# Shaping a minibinder against a SOUL heme-binding protein

How does a small helical protein grip a surface that is oily in some places and polar in others? This site on a SOUL heme-binding protein from the PVC group mixes aromatic and aliphatic side chains with arginines and exposed backbone. A binder has to cover the nonpolar parts while leaving the polar groups with either a partner or access to water.

The target sequence is: MPKRRHNMKTHTLGILMALTLTTHAYEKAFDPTPAGTTEIKTIPQRTLLTSQRTENYFAANNNLFGNLFRYIRQHDLPMTTPVKANIMPGQMGFYIDQKNQHKSLPNTDTVTLTTEPARTVISLGQRGGYSQKNYQTALRNLQQELAARPDWKAHGPPYAIFWNGPYIPNFAKKFEVHIPIEPSQP

The 65-residue starting binder is: QFTPAELLMILIYFLQVLEALDNGDYDAFEGFMPDDDDDIDFDDPDFKDYVKEDFKEFIREYIEQ

Modelled complex:
Amino acid sequence: MPKRRHNMKTHTLGILMALTLTTHAYEKAFDPTPAGTTEIKTIPQRTLLTSQRTENYFAANNNLFGNLFRYIRQHDLPMTTPVKANIMPGQMGFYIDQKNQHKSLPNTDTVTLTTEPARTVISLGQRGGYSQKNYQTALRNLQQELAARPDWKAHGPPYAIFWNGPYIPNFAKKFEVHIPIEPSQP
Amino acid sequence: QFTPAELLMILIYFLQVLEALDNGDYDAFEGFMPDDDDDIDFDDPDFKDYVKEDFKEFIREYIEQ
Repeated sequence: MPKRRHNMKTHTLGILMALTLTTHAYEKAFDPTPAGTTEIKTIPQRTLLTSQRTENYFAANNNLFGNLFRYIRQHDLPMTTPVKANIMPGQMGFYIDQKNQHKSLPNTDTVTLTTEPARTVISLGQRGGYSQKNYQTALRNLQQELAARPDWKAHGPPYAIFWNGPYIPNFAKKFEVHIPIEPSQP
Repeated sequence: QFTPAELLMILIYFLQVLEALDNGDYDAFEGFMPDDDDDIDFDDPDFKDYVKEDFKEFIREYIEQ
């Protein structure tokens, strides 16, 4: 009886695909707003690692991701999602996972521990790359959504939320824009 | 949801990026990389591992949605 031969390359590819499906999920700091939708949600109190520049977030030579990546590697912290981006001054934040929320972590020349209180936001989810144009378009749409809701008013500067790593193709990326809000007073 | 053609493009893109990282050929992917000029050493094993894990996370999230 002839034996079937399996190609060593075929078994290797099958094993690699199976291994990619068994990794641990990145912890989410909060639930994403589905792409193409707008919602009001509460962002819980969170501690972040932040790195800041004096320029706009979208200006060239942004090294904020590298600063934060080196920090979490040095301190044995897991990657989480999403990434928070403040636009002016440009700032990036990595959320610390719940297991490490109370860990004593040092500030450095490039990375600061920041605790943000819980807040209510109006949030617009979108697919697309993390460009200034895409952010500004989404922000304008979200401002129109907020203007149609007289029970709410803006309560802080808008910012972006990036759900994917920087090397995911732009058409496959998703992000949110948040405007902090509070109830309007009569 | 992605079309079957878009999913194939994403998977081919991931394989090309991982091969370039293994070979140190970053010029081939400049057009697909973000225009951030991060101070990251692409030969750093920790960075290479991050890219692999980030691609795995993307696939996992897509399957679970």

All structures and effects on binding here are computed estimates, and none has been measured. Each round edits the template, meaning the best design so far, and is judged against it.

## Round 1: L15→E

Q: Is the L15→E variant expected to keep, gain or lose binding to the target?

A: It is predicted to gain binding. L15, in the binder's first helix, has no lasting contact with the target. Glutamate rests against target H11 and hydrogen-bonds to target T12, so a polar side chain appears to suit these polar neighbors better. The edit enters the template.

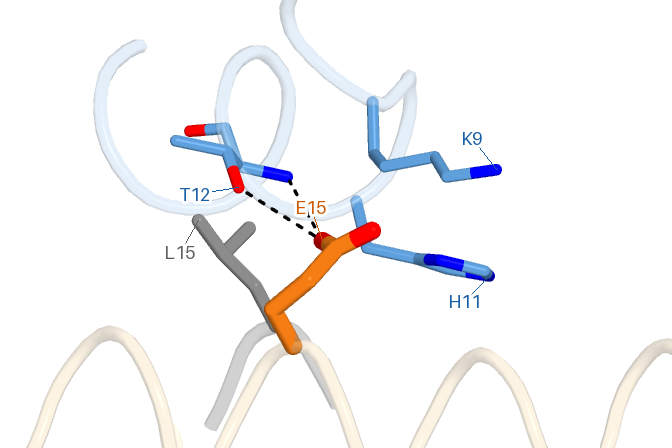
L15→E near target K9, H11 and T12, with the old side chain in gray, the new one in orange and target residues in blue. Here and below, any dashes link polar atoms that lie close in one sampled model; some don't hold up in repeat predictions, and the text doesn't count them.

## Round 2: Q16→Y

Q: Is Q16→Y deleterious to binding?

A: Yes, it is predicted to be deleterious. Neither glutamine nor tyrosine at this first-helix position engages the target consistently, so the contacts do not explain the loss. The template keeps Q16.

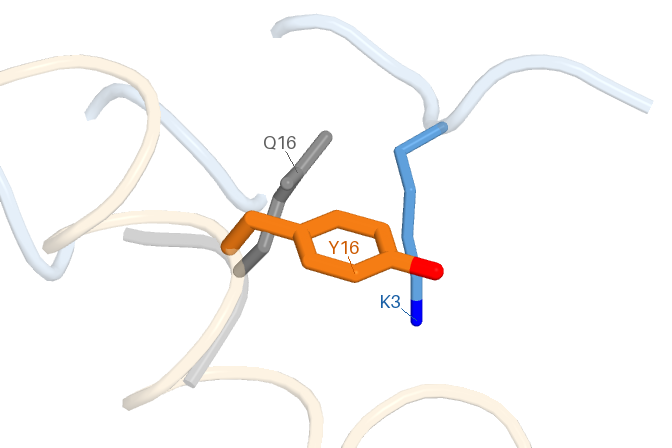
Q16→Y, shown with target K3.

## Round 3: E19→A

Q: Does E19→A compromise binding relative to the template?

A: No, its predicted binding roughly matches the template's. E19, in the first helix, only grazes target H11, and alanine loses even that. Elsewhere, binder K56 meets target L19 and T23 and hydrogen-bonds to T22, without a net benefit. The glutamate seems to contribute little, but with no gain the template stands.

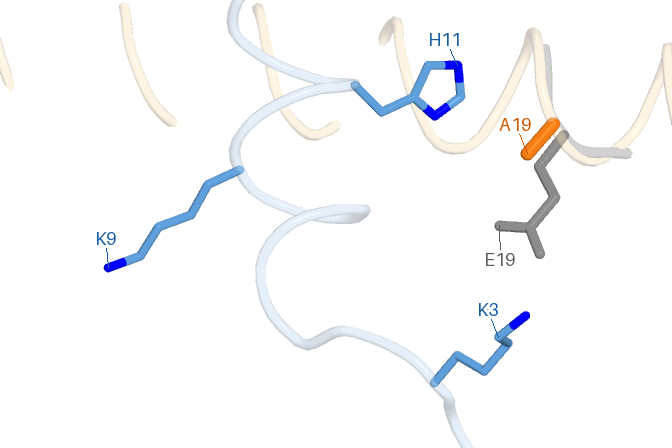
E19→A, shown with target K3, K9 and H11.

## Round 4: E15→S

Q: How would E15→S change the interaction with the target?

A: It likely wouldn't change it. Serine gives up the glutamate's contact with target H11 and hydrogen bond to T12, and only brushes target T12, I15 and L16. Binder L11 and K56 pick up contacts while binder D39 loses one.

This refines round 1. Since serine does about as well, the advantage over leucine may come from polarity in general, with no need for the charge or that particular bond. E15 stays.

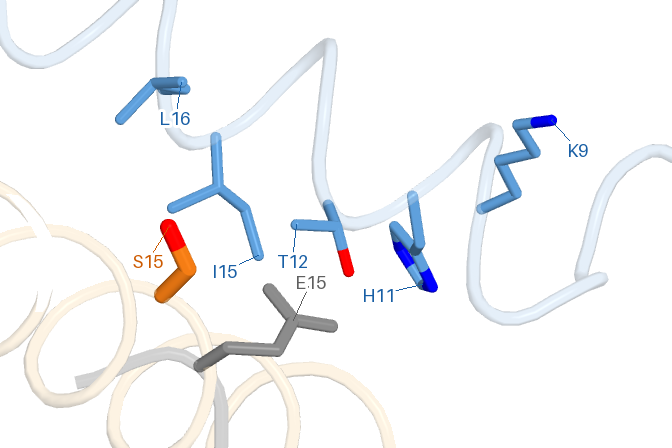
E15→S, shown with target K9, H11, T12, I15 and L16.

## Round 5: L18→F

Q: What does L18→F do to the interaction?

A: It loosens the modelled interaction. L18, in the first helix, lies against target H11, whereas phenylalanine lies against target I15 and L19. Binder D54 also gains a hydrogen bond to the backbone of target G165. The new contacts look reasonable, so the cause is unclear, though the rigid ring may fit less comfortably than leucine. L18 stays.

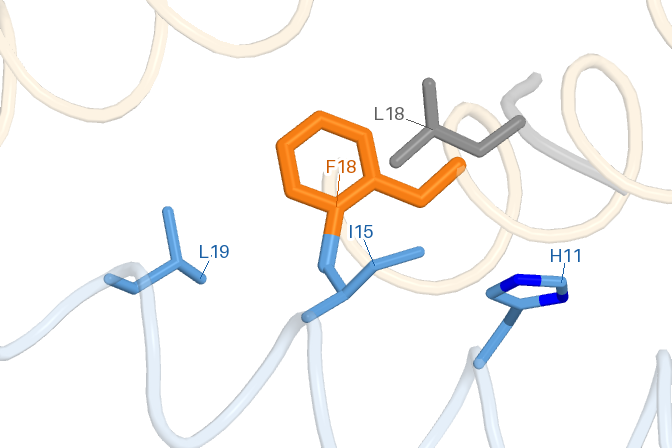
L18→F, shown with target H11, I15 and L19.

## Round 6: E19→D

Q: What is the verdict on E19→D?

A: Neutral, by prediction. Aspartate keeps the negative charge on a shorter side chain and, like glutamate, just skims target H11. Together with the alanine result, this suggests that neither reach nor charge matters much at binder position 19. The template is unchanged.

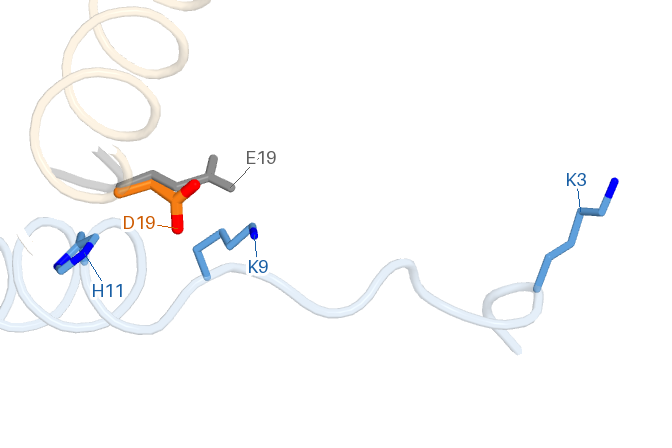
E19→D, shown with target K3, K9 and H11.

## Round 7: V51→A

Q: Should we expect V51→A to keep, gain or lose binding?

A: It is predicted to lose a great deal of binding. V51, in the binder's third helix, presses against target Y167, as do binder F47, Y50 and F55. With alanine, the binder can no longer be placed reliably on the target. Removing valine's two methyl groups plausibly leaves a gap in the nonpolar cradle around the tyrosine. V51 stays.

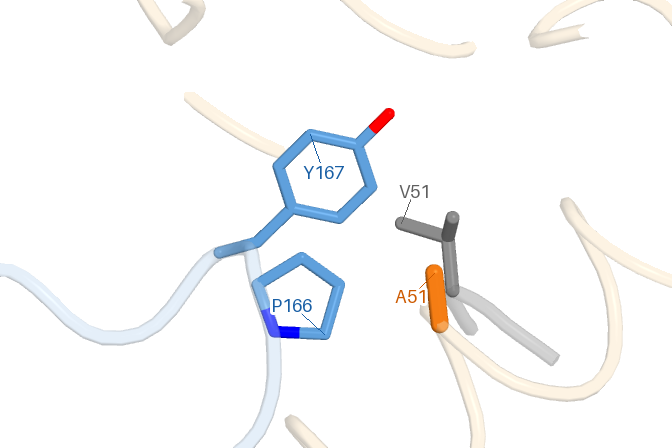
V51→A, shown with target P166 and Y167.

## Round 8: D46→G and F47→Y

Q: Are D46→G and F47→Y together deleterious to binding?

A: Yes, the pair is predicted to be deleterious. In the third helix, D46 sits against target R73, while glycine makes only faint contact with R73 and F69. Tyrosine keeps F47's contacts with target F69 and Y167 and adds a hydrogen bond to Y167. Binder D44 forms a salt bridge with R73, but binder Y50 loses touch with Y167.

Glycine may destabilize the helix, or the new hydroxyl may disturb the aromatic cluster. The round cannot separate the two edits, and neither is kept.

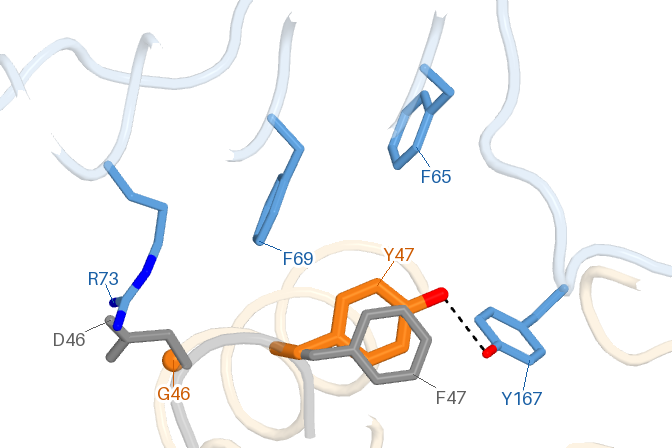
D46→G and F47→Y, shown with target F65, F69, R73 and Y167.

## Round 9: L11→E

Q: Does L11→E compromise binding?

A: No, it is expected to match the template. L11, in the first helix, has marginal contact with target I15. Glutamate lies against target L13 instead, and binder I59 gains contact with target L16. Tolerance for a charge suggests that this position is not tightly buried. L11 remains.

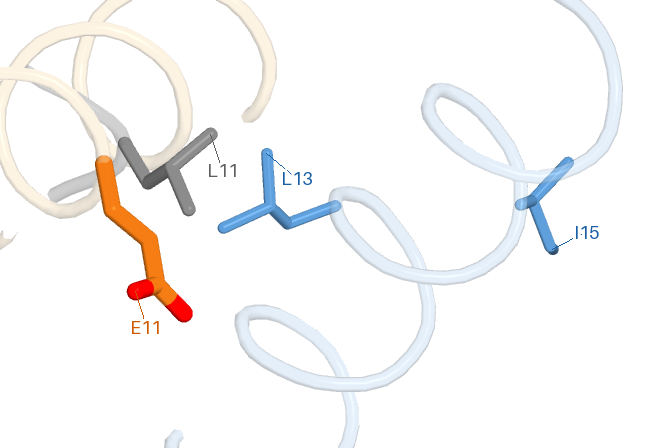
L11→E, shown with target L13 and I15.

## Round 10: I59→M

Q: How would I59→M alter the interaction?

A: Probably very little. I59, in the third helix, leans on target L19, and the longer, more flexible methionine reaches target L21 instead. One nonpolar contact replaces another, apparently an even trade. The template keeps I59.

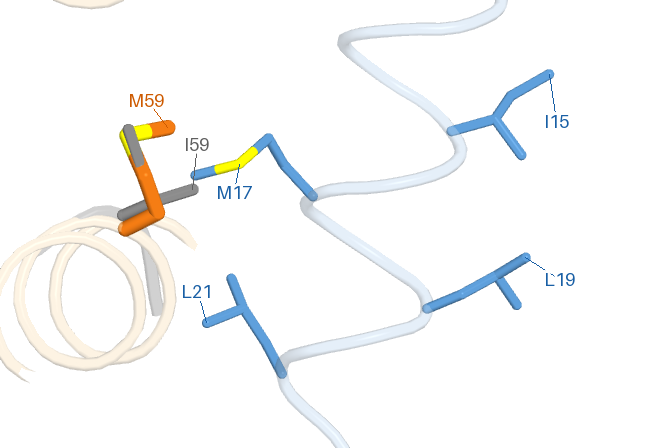
I59→M, shown with target I15, M17, L19 and L21.

## Round 11: F14→Q

Q: What does F14→Q do to the target interaction?

A: It is predicted to loosen it. F14 extends from the first helix onto target I168, which glutamine hardly reaches. An aromatic ring offers isoleucine a broad nonpolar face, and a polar amide is probably a poor substitute. A new contact between binder K56 and target L19 does not make up the difference. F14 stays.

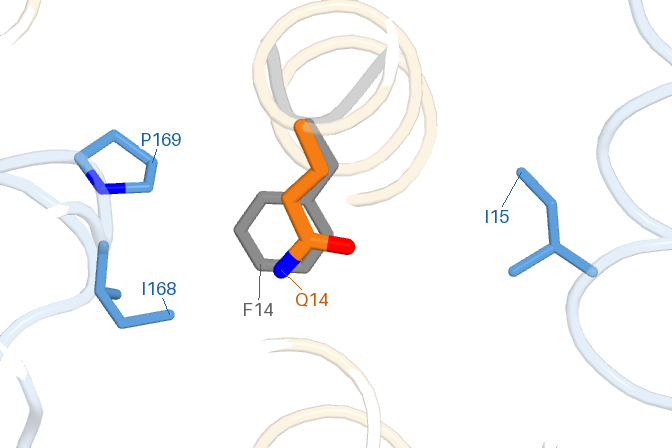
F14→Q, shown with target I15, I168 and P169.

## Round 12: D36→Q

Q: And the verdict on D36→Q?

A: Beneficial, as modelled. D36, in an acidic binder loop, brushes target N61 and N62, and glutamine brushes only N62. Nearby, binder D38 gains a hydrogen bond to the backbone of target G66, while binder D39 loses contact with target N63.

Glutamine itself adds no contact, so the benefit may be indirect: removing a charge from a run of aspartates could let the loop settle differently. Q36 joins E15 in the template.

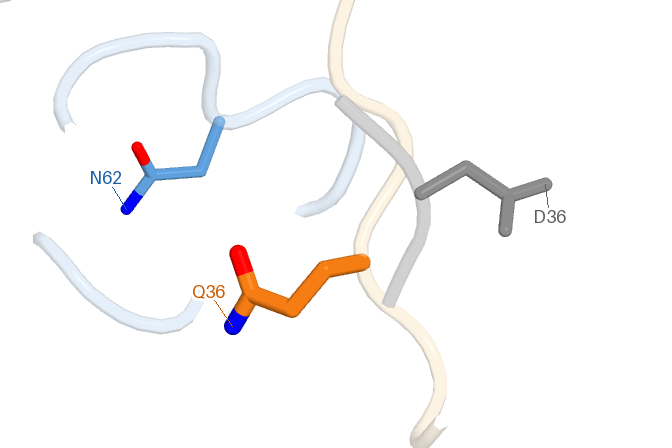
D36→Q, shown with target N62.

## Round 13: D39→T and E57→I

Q: Is the variant with D39→T and E57→I expected to keep, gain or lose binding?

A: It is predicted to gain binding. In this template, the binder's loop residue D39 only grazes target N63, G66 and R70. Threonine settles against N63 and hydrogen-bonds to R70 through both side chain and backbone. In the third helix, E57 contacts target A25 and Y26 and bonds to the Y26 backbone. Isoleucine gives up that bond and lies against target H24 and Y26.

Binder D37 takes over D38's bond to the G66 backbone, and binder D54 bonds to Y26, while the salt bridge from binder E61 to target K28 disappears. A better-seated loop, nonpolar cover for the two rings, or both could explain the gain. Neither edit is tested alone, and both enter the template.

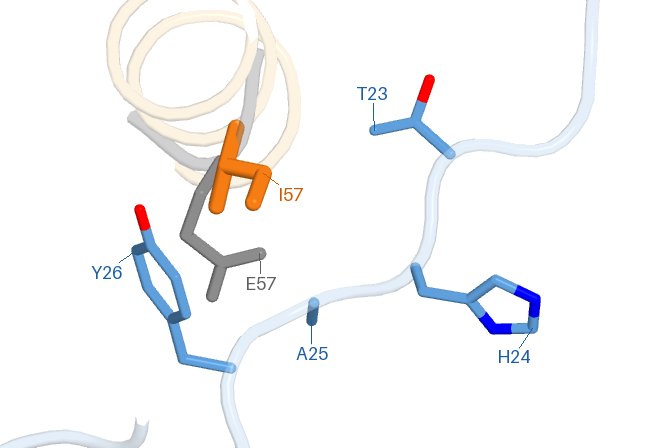
E57→I, shown with target T23, H24, A25 and Y26.

## Round 14: I40→E

Q: Does I40→E harm binding?

A: Yes, it is predicted to be harmful. I40, in the binder loop, lies over target G66, while glutamate makes only glancing contact with G66 and F65. Binder T39 loses its hydrogen bonds to target R70, and binder Y13 loses its bond to the Y167 backbone, despite new contacts from binder D46 and E61.

Glycine leaves an open patch on the target helix, and isoleucine may steady the loop by covering it. I40 stays.

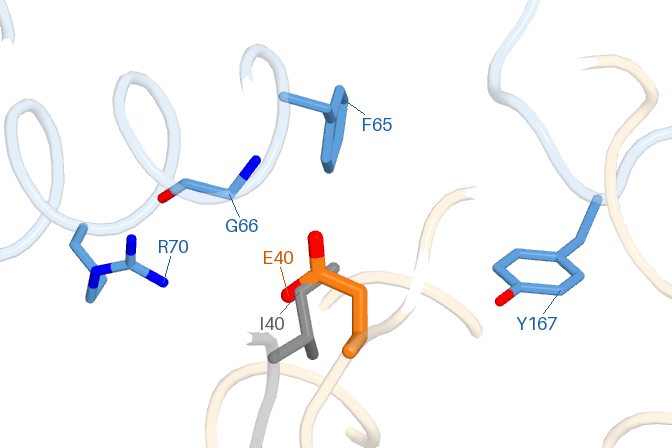
I40→E, shown with target F65, G66, R70 and Y167.

## Round 15: F58→I

Q: Does F58→I compromise binding compared with the template?

A: Yes, predicted binding suffers severely. F58, in the third helix, spans target I168 and A172, but isoleucine reaches only I168. The binder moves on the target. Its Y50 and D54 find new contacts, but F2 leaves target F171, F14 leaves I168, and Y13 loses its bond to the Y167 backbone.

Being hydrophobic is apparently not enough here, and the ring's size and shape seem to help hold the binder in position. F58 stays.

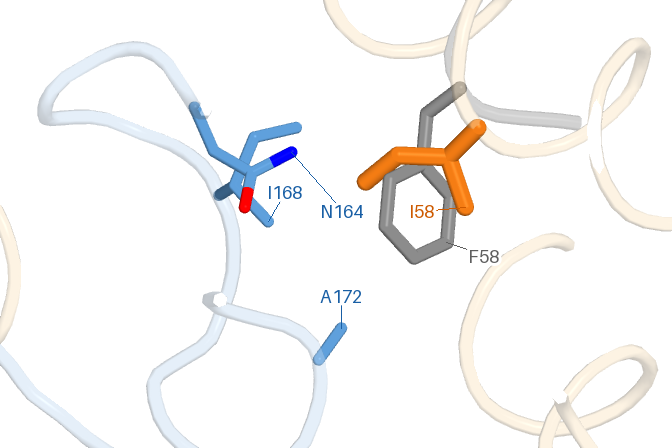
F58→I, shown with target N164, I168 and A172.

## Round 16: Y13→L and D22→N

Q: How would Y13→L and D22→N together change the interaction?

A: They are predicted to weaken it greatly. Both lie in the first helix. Y13 rests on target P169 and hydrogen-bonds to the backbone of target Y167. Leucine touches P169 and F171 but cannot make that bond. D22 has slight contact with target H11, which asparagine loses.

The binder changes position, pulling its F2 and E6 off target F171 and its F14 off I168. Losing the tyrosine is the likelier cause, though the paired edits leave that unproven. Neither is kept.

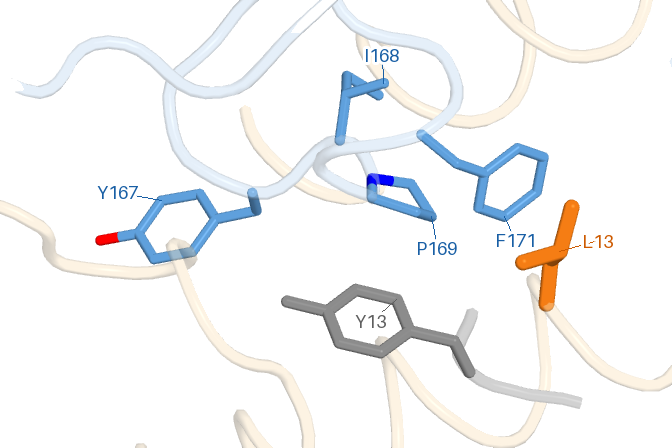
Y13→L, shown with target Y167, I168, P169 and F171.

## Round 17: R60→E

Q: What does R60→E do to the interaction?

A: Nothing notable; the modelled interaction holds. R60, in the third helix, donates a hydrogen bond to the backbone of target L19. Glutamate loses it and rests against target T23 instead. Tolerance for a charge reversal suggests a fairly exposed, adaptable position. R60 remains.

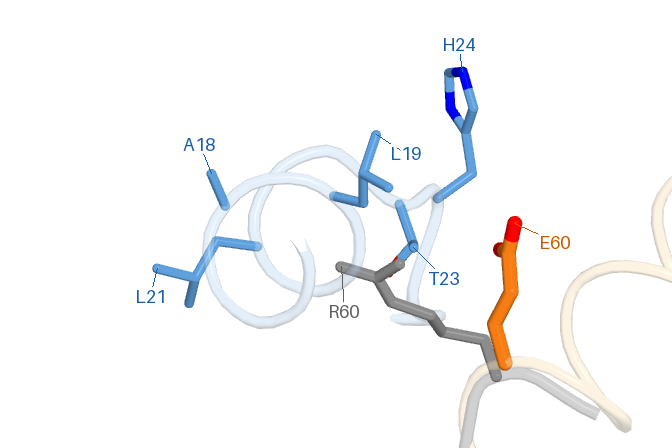
R60→E, shown with target A18, L19, L21, T23 and H24.

## What this target wants from a binder

The best design is the template from round 13, carrying L15→E, D36→Q, D39→T and E57→I. It has a confidently modelled interface and is predicted to bind far better than the starting binder.

Its sequence is: QFTPAELLMILIYFEQVLEALDNGDYDAFEGFMPDQDDTIDFDDPDFKDYVKEDFKIFIREYIEQ

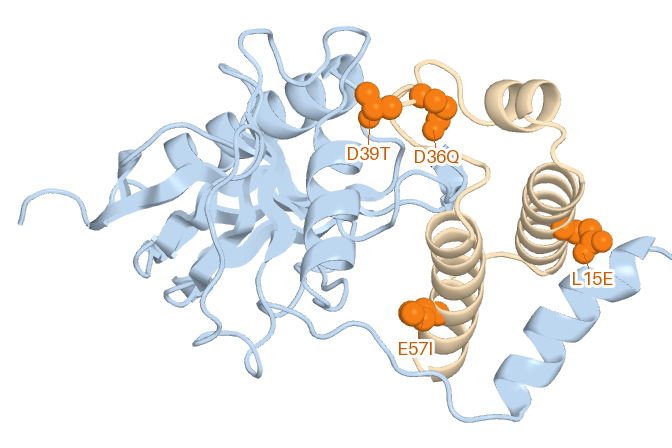
The final complex, with the target in pale blue, the binder in pale orange and side chains that differ from the start as orange spheres.

The predictions favor a closely fitted nonpolar core around the target loop running from Y167 to P169, and around F171 and A172 just beyond it. On the binder, that means valine's bulk at 51 against target Y167, phenylalanine at 14 against I168, and phenylalanine at 58 across I168 and A172. Binder Y13 probably helps by combining a ring with a hydroxyl that reaches the target backbone. Binder F2, I10, F47, Y50 and F55 complete this surface, though none is tested alone.

Around the core, the predictions favor a polar residue at binder position 15, leucine over phenylalanine at 18, and glutamine over aspartate at 36. They also favor isoleucine over glutamate at 40, against target G66, and the pairing of binder T39, by target N63 and R70, with I57, by target H24 and Y26. Binder positions 11, 19, 59 and 60 accept the substitutions tried.

The predictions argue against shrinking core side chains, putting polar groups on the nonpolar contacts at 14 and 40, placing tyrosine at 16, or combining glycine at 46 with tyrosine at 47. New contacts at the rim are not expected to compensate for a disturbed core.